The binder covers a patch of an RcnB family protein from Pseudomonadota where short helices and loops display aromatic and aliphatic side chains, with arginines and acidic residues around them. It is a 94-residue minibinder that meets this surface with an N-terminal loop and two helices.

Target sequence: MEPPRGIEQRPREFDRGYFAHNFQAHRGYRIGPWRAPPGYAYRRWHYGEFLPRAYWGPEFVLADFWLFGLDIPPVGYEWVRYGPDALLIDLRSGEVVQSVYDNFL

Starting binder: HESFRDLWLDLEGINDEELLEFLRNIRQMLEYYAEAIRRARDEEERREIKRVASRYVRHALRFLDEVEADDPALRELKKLVKREIKDFMRRYLR

Structure prediction before any mutation:
Amino acid sequence: MEPPRGIEQRPREFDRGYFAHNFQAHRGYRIGPWRAPPGYAYRRWHYGEFLPRAYWGPEFVLADFWLFGLDIPPVGYEWVRYGPDALLIDLRSGEVVQSVYDNFL
Amino acid sequence: HESFRDLWLDLEGINDEELLEFLRNIRQMLEYYAEAIRRARDEEERREIKRVASRYVRHALRFLDEVEADDPALRELKKLVKREIKDFMRRYLR
């Protein structure tokens, strides 16, 4: 089954099978500067990994995810910007449950 | 008035096809959150869904206030979606 790309199939609650993908973005969106936390060294995060707390504070939240073709986050999850990437984060734990690489310039 | 310049997208680079896609995504988001609010299991869950939805739909409305469409039909669709956002806020976020 191909990974979901539209929001028509999105579950009401978190569904790991639906969300667990590491996508490569089809294009990069130019957005404003990203201010990395201290000690930042870029790496790609895979779903199932846990993002350190410093990287998913409210200042990194992508409240306008729908501009970028990102899935609607289920309640309890939020998209955050991480350098060039968008990461869908479980706000209870910091777990990355979906990644979209090179989504931002 | 707050500008969406800080929301990171280069508004001058948006063409009509992209705007149509954004409008479609906004409408699907409104449908998603309307259903989620109606199906909330208790008041705590409903309140959390409303809080999240409120943040996203307000950003969408501000974006639509800043973007312009060249095509007259797309301009009318943008106007309709803006009304749909306002109707959503009135019906579900109050």

Every structure and binding effect here comes from a model, and none is an experimental finding. Each mutant is compared with the baseline, the best design up to that point.

## Positions 6, 7, 18 and 32

Take D6P, L7S, E18D and Y32W together. In the binder's loop, Asp6 has no steady partner and Leu7 lies against target Asp64. On the first helix, Glu18 forms a salt bridge with target Arg27, while Tyr32 touches target Arg10 and Ile72 and hydrogen-bonds to the Arg12 backbone. Would this mutant lose grip?

No, its predicted grip tightens, and it becomes the baseline. Ser7 hydrogen-bonds to target Asp64 through side chain and backbone, and binder Trp8 adds another backbone bond. Pro6 grazes Asp64, and Asp18 keeps the salt bridge. Trp32 gives up the hydrogen bond but spans target Ile7, Arg10, Arg12 and Ile72. A polar partner for aspartate and a broader ring both plausibly help, though no swap is isolated.

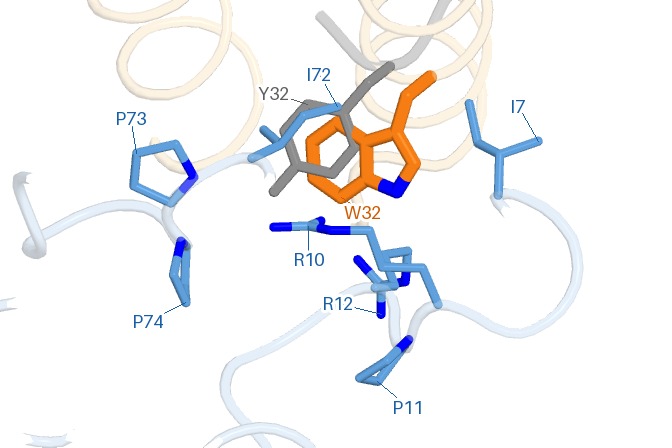
Y32W beside target Ile7, Arg10, Arg12 and Ile72, with the old side chain gray, the new one orange and target residues blue. Throughout, dashed lines are the polar contacts of just the one model drawn; the description keeps to bonds found in a majority of the models.

## Positions 10, 12, 26 and 31

Now consider D10E, E12K, I26M and E31R. Binder Asp10 touches target Ile31 and Gly32, and Glu12 holds target Arg30 by a salt bridge and a backbone hydrogen bond. On the first helix, Ile26 meets target Trp66 and Glu31 grazes target Ile7. Do these swaps make the binder stick better?

No, predicted binding is worse. Glu10 touches only Gly32, Met26 stays on Trp66, and Arg31 finds no partner. Lys12 keeps the backbone bond but loses the salt bridge, one likely cost among the four changes.

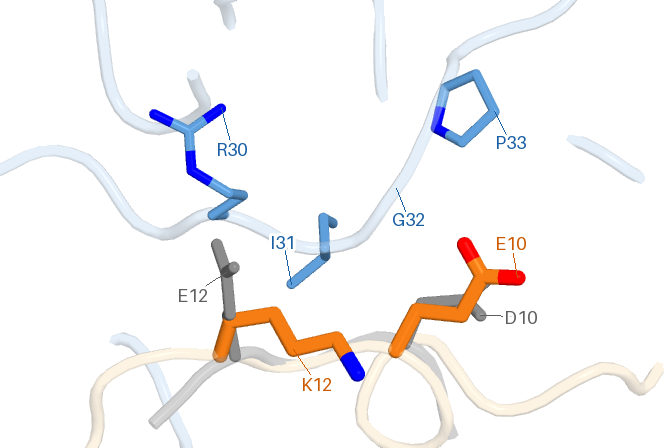
D10E and E12K near target Arg30, Ile31 and Gly32.

## Position 11

Leu11, in the binder's loop, rests against target Tyr29 and Ile31. How would binding shift with L11F?

It would likely weaken. Phe11 touches the same two residues, so the contacts offer little explanation. The rigid ring may fit less comfortably.

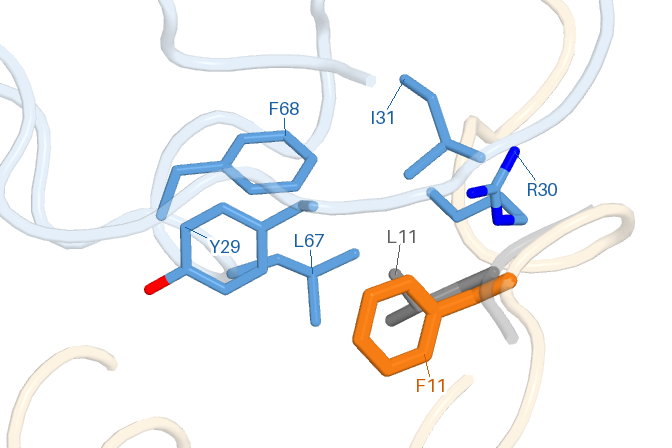
L11F beside target Tyr29 and Ile31.

## Position 28

Gln28, on the binder's first helix, only brushes target Ile7. Where does Q28A stand relative to the baseline?

Ahead in predicted binding, so Q28A joins the baseline. Ala28 settles against target Ile7, as does binder Asn25, and binder Leu11 reaches target Leu67. A small, helix-favoring side chain probably lets the isoleucine come closer.

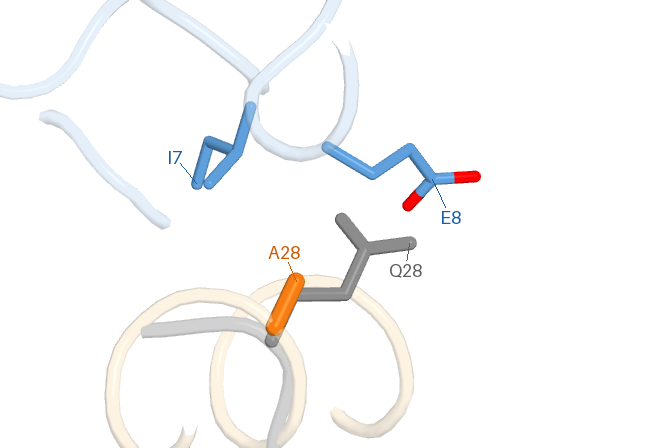
Q28A next to target Ile7 and Glu8.

## Position 5

Arg5, in the binder's loop, makes no lasting contact with the target. Would R5L loosen the grip?

Yes, the predicted grip loosens greatly. Leu5 has no partner either, yet binder Leu11, Phe22 and Ala28 each lose a contact. The effect seems indirect, perhaps through the loop's shape.

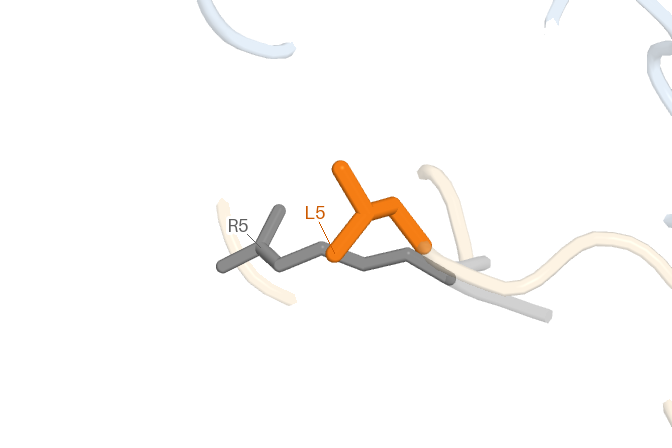
R5L, with no target residue close enough to draw.

## Positions 12, 29, 35 and 56

This mutant combines E12K, M29V, E35R and Y56F. Binder Glu12 holds target Arg30. On the first helix, Met29 touches target Phe65, Trp66 and Ile72, and Glu35 lies against target Arg12. On the second, Tyr56 touches target Ala63, Phe65 and Pro73 and hydrogen-bonds to Glu78. Does the combination improve binding?

No, predicted binding is far worse, and the binder shifts. Lys12 loses contact, Val29 keeps only Ile72, Arg35 moves to target Ile7, and Phe56 meets only Trp66. Several anchors go at once, so blame cannot be assigned from this mutant alone.

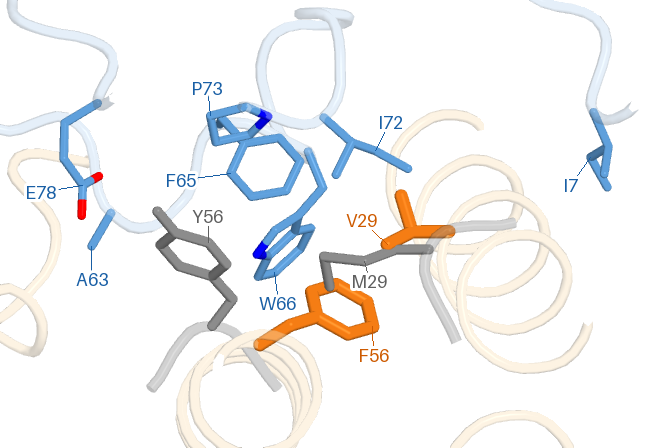
Y56F and M29V among target Ala63, Phe65, Trp66, Ile72 and Glu78.

## Position 9

In the baseline, the binder's loop residue Leu9 has no steady target partner. What would L9V do to binding?

It would likely weaken it sharply. Val9 makes no steady contact either, and binder Leu11 loses target Leu67. The contacts leave the size of the loss unexplained, though a beta-branched residue might distort the loop.

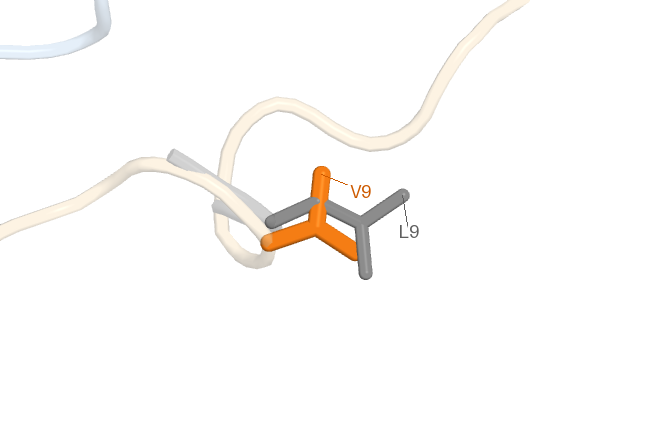
L9V, with no target residue near enough to show.

## Positions 12, 25, 28 and 63

Here the swaps are E12K, N25D, A28E and F63V. Binder Glu12 holds target Arg30, Asn25 and Ala28 touch target Ile7, and Asn25 also hydrogen-bonds to the target's Trp66 backbone. Phe63, on the second helix, covers target Trp66 and Leu67. Where does this mutant stand?

Far behind in the prediction, with no reliable placement on the target. New contacts cannot be read, but aspartate lacks asparagine's side-chain hydrogen-bond donor, two acids would crowd an isoleucine, and valine offers less cover than phenylalanine. Any of these may contribute.

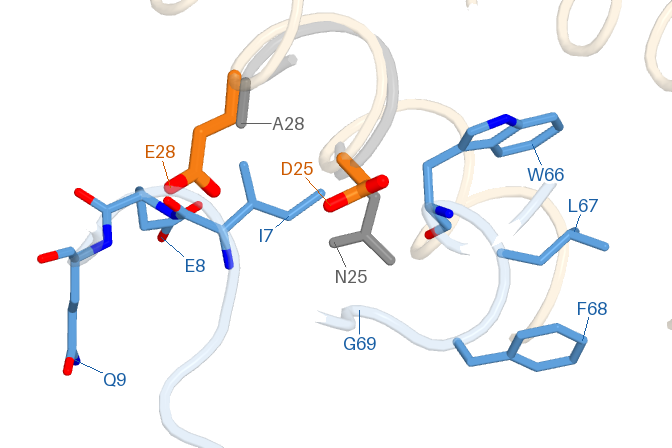
N25D and A28E near target Ile7 and Trp66, with the mutant laid onto the baseline's pose.

## Position 56

Binder Tyr56 sits against target Ala63, Phe65 and Pro73 and hydrogen-bonds to Glu78. Would Y56F alone cost the binder its grip?

Yes, the predicted grip is much looser. The binder shifts, Phe56 touches only target Trp66, and binder Ser7 loses its bonds to target Asp64. Only a hydroxyl is removed, which suggests that its bond to Glu78 helps fix the whole binder in place.

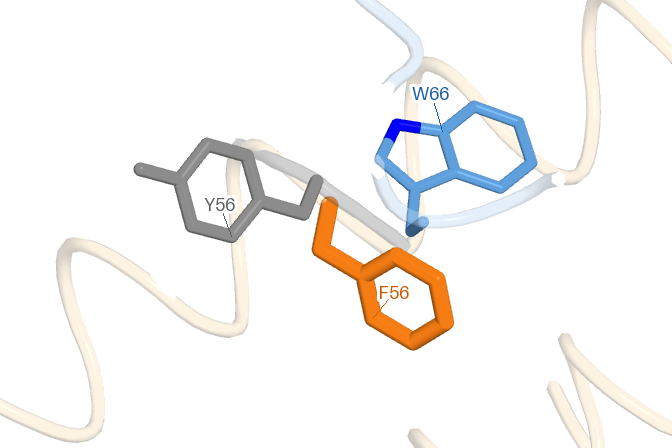
Y56F near target Trp66, with the baseline binder laid onto the new pose.

## Position 35

Binder Glu35, on the first helix, lies against target Arg12. Does E35R by itself make the binder stick better?

No, predicted binding is much worse. Arg35 leaves Arg12 and merely grazes target Glu8. No salt bridge is lost, but a positive side chain is probably unwelcome beside the target's arginine.

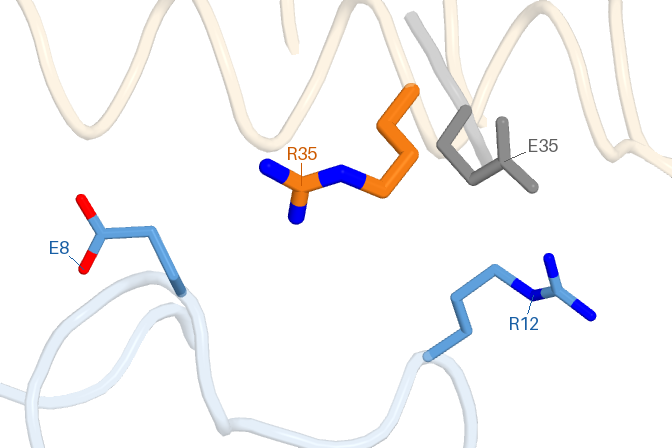
E35R between target Glu8 and Arg12.

## Positions 4, 32, 55 and 56

Consider F4R, W32Y, R55Q and Y56L. Binder Phe4 skims target Pro58 and Val61, and Trp32 covers target Arg10, Arg12 and Ile72. Binder Arg55 and Tyr56 both engage target Glu78, with Tyr56 also on Ala63, Phe65 and Pro73. How would binding shift?

It would likely weaken a great deal. Arg4 and Gln55 have no steady partners, Tyr32 lets go of Arg12, and Leu56 keeps only Phe65. Losing both links to Glu78 is a plausible cause, though the swaps cannot be separated.

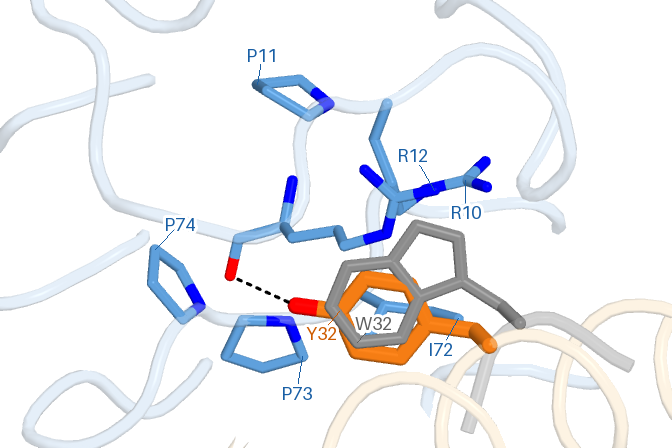
W32Y beside target Arg10, Arg12 and Ile72.

## Positions 11, 22, 24 and 59

Now take L11A, F22A, R24I and H59V. Binder Leu11 and Phe22 share target Tyr29 and Leu67, and Leu11 also touches target Ile31. Binder Arg24 has no partner, and His59, on the second helix, meets target Ala63. Where does this mutant stand?

About level in predicted binding, and the baseline is kept. Ala11 retains Ile31, Ala22 meets target Trp66, and Ile24 remains unpaired. Val59 touches target Ala63, Asp64 and Trp66, and binder Glu12 regains its salt bridge with target Arg30. These gains may offset the trimmed side chains.

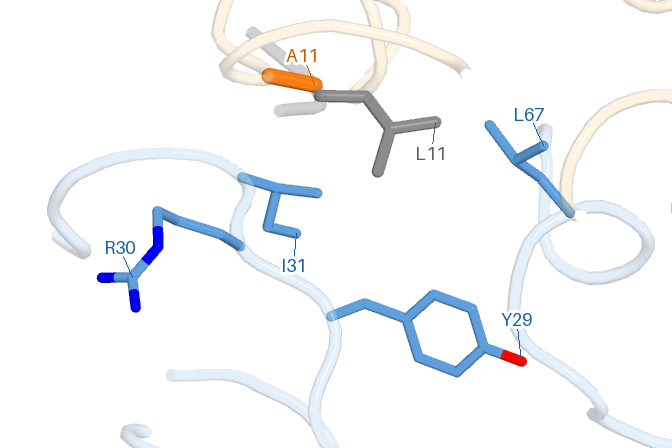
L11A near target Tyr29, Ile31 and Leu67.

## Position 7

Binder Ser7 touches target Ile31 and hydrogen-bonds twice to target Asp64. Would S7D lose grip?

Yes, the predicted loss is large. The binder shifts, Asp7 has no steady contact, and binder Trp8 loses its backbone bond to Asp64. Replacing a hydroxyl donor with a carboxylate probably drives the loop away from the target's acid.

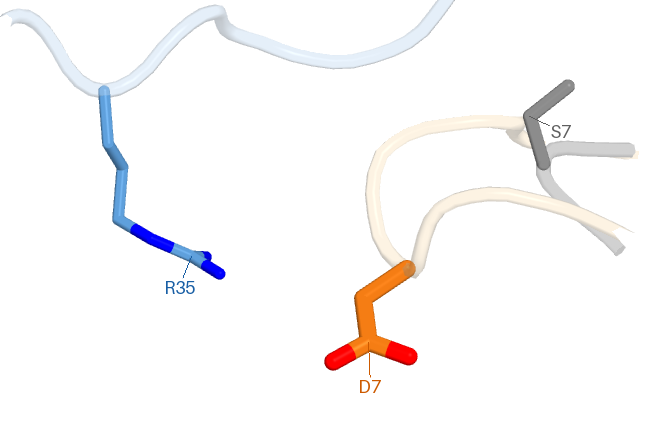
S7D with target Arg35, the baseline binder laid onto the new pose.

## Positions 22, 25, 29 and 49

These swaps are F22L, N25T, M29Q and I49V. Binder Phe22 touches target Tyr29 and Leu67, Asn25 bonds to the target's Trp66 backbone, and Met29 lies among target Phe65, Trp66 and Ile72. Ile49, on the second helix, brushes target Val75. Do they improve binding?

No, predicted binding is far worse, and the model cannot settle on a position for the binder. Glutamine puts a polar amide among hydrophobic groups, and threonine may be too short for the backbone bond, but neither is tested alone.

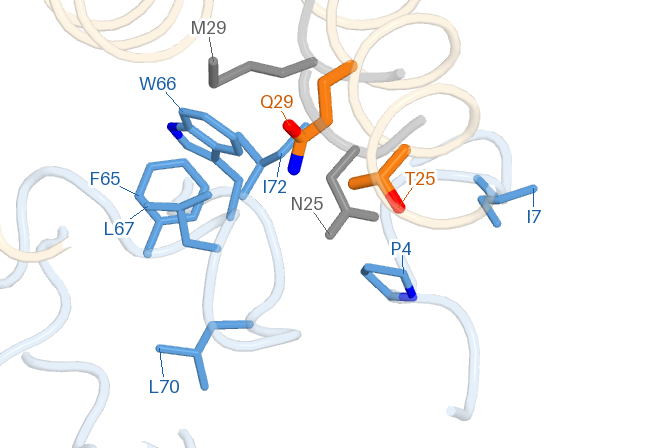
M29Q and N25T near target Ile7, Phe65, Trp66 and Ile72.

## Position 35 again

Return to binder Glu35, resting on target Arg12. How would binding shift with E35Y?

It would likely weaken. Tyr35 turns to target Ile7, which binder Asn25 no longer touches. Both arginine and tyrosine abandon Arg12, suggesting that the acid suits this spot and that removing it costs something even without adding a positive charge.

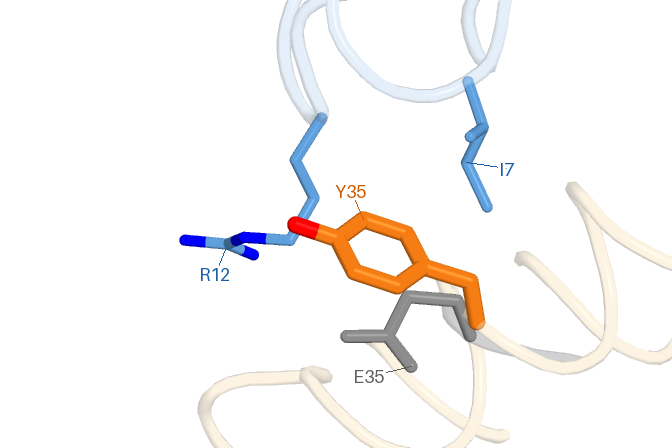
E35Y with target Ile7 and Arg12.

## Position 60

Ala60, on the binder's second helix, sits against target Trp66. Where does A60L stand?

Far behind in predicted binding. Leu60 still touches Trp66, but the binder shifts and its Ser7 loses target Ile31 and Asp64. There is probably too little room beside the tryptophan for leucine.

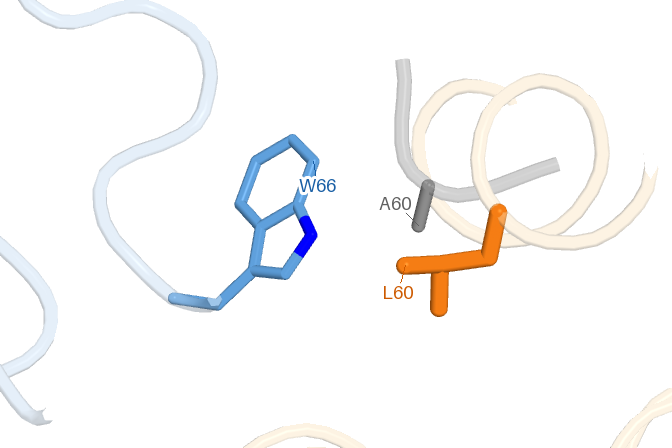
A60L against target Trp66.

## Positions 11, 22, 33 and 63

Take L11A, F22N, Y33W and F63N. Binder Leu11 and Phe22 cover target Tyr29 and Leu67, Tyr33 touches target Ile72, and Phe63 covers target Trp66 and Leu67. Would this mutant lose grip?

Yes, its predicted grip is far looser. Ala11 only skims target Arg30 and Ile31, Asn22 keeps Leu67, and Trp33 keeps Ile72. Asn63 trades its hydrophobic contacts for a hydrogen bond to target Asp64, which binder Ser7 releases. Since L11A is tolerated in other company, the two asparagines on a hydrophobic patch are likelier suspects.

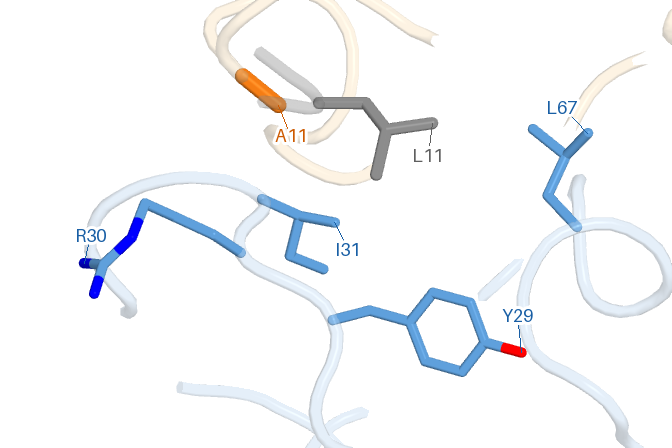
L11A with target Tyr29, Arg30, Ile31 and Leu67.

## Positions 7, 11, 29 and 39

Consider S7N, L11Q, M29R and R39Y. Binder Ser7 bonds to target Asp64, and Leu11 touches target Tyr29, Ile31 and Leu67. Binder Met29 meets target Phe65, Trp66 and Ile72, while Arg39 lies against target Arg12 despite their like charges. Does this mutant stick better?

No, predicted binding is much worse, and no dependable complex emerges. A charge at position 29 and an amide at 11 plausibly clash with their hydrophobic surroundings, though the individual effects are unknown.

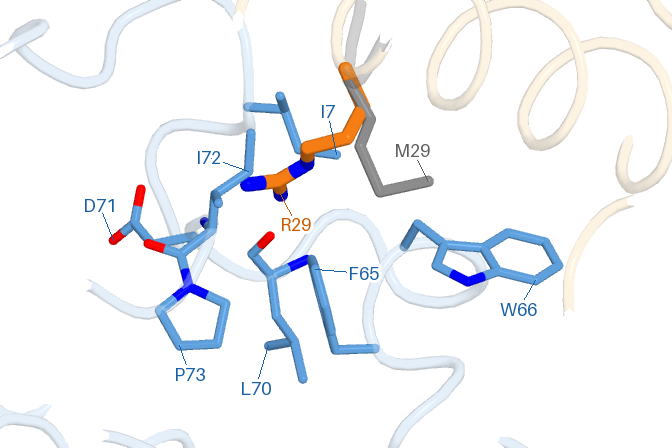
M29R near target Phe65, Trp66 and Ile72, with the mutant laid onto the baseline's pose.

## What the target wants

The best design carries D6P, L7S, E18D, Q28A and Y32W. It is predicted to bind far better than the starting design, with a confidently modelled interface.

Its sequence is: HESFRPSWLDLEGINDEDLLEFLRNIRAMLEWYAEAIRRARDEEERREIKRVASRYVRHALRFLDEVEADDPALRELKKLVKREIKDFMRRYLR

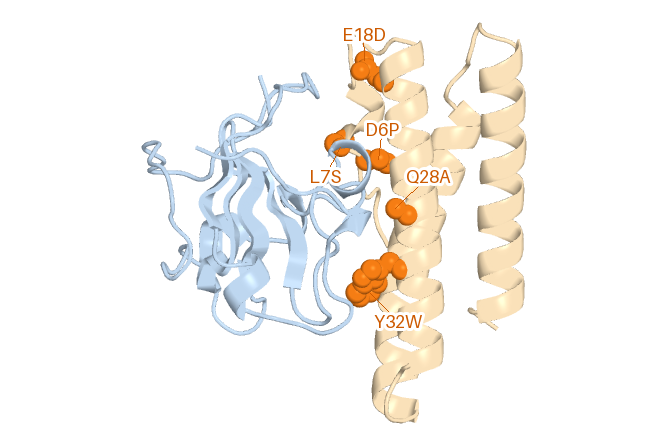
The final complex, with the target pale blue, the binder pale orange and side chains that differ from the start as orange spheres.

The predictions favor a hydrophobic center, where binder Ile26, Met29, Ala60 and Phe63 surround target Trp66, with Asn25 bonding to its backbone. Binder positions 28 and 60 do best small, facing target Ile7 and Trp66. A broad ring at binder position 32 covers target Arg10, Arg12 and Ile72, although its benefit is never isolated.

Around this center, the predictions favor matched polar partners: binder Ser7 for target Asp64, and the Tyr56 hydroxyl, alongside Arg55, for target Glu78. The best design also keeps acids at binder positions 12, 18 and 35, facing target Arg30, Arg27 and Arg12. Binder positions 11 and 22 are nonpolar and can shrink in at least one combination.

The modelled outcomes argue against an acid at binder position 7, arginine or tyrosine at 35, phenylalanine at 11 or 56, and bulk at 60. Combinations that put polar side chains into the hydrophobic center also fare badly. Even binder Arg5 and Leu9, which have no steady target contact, are best left as they are.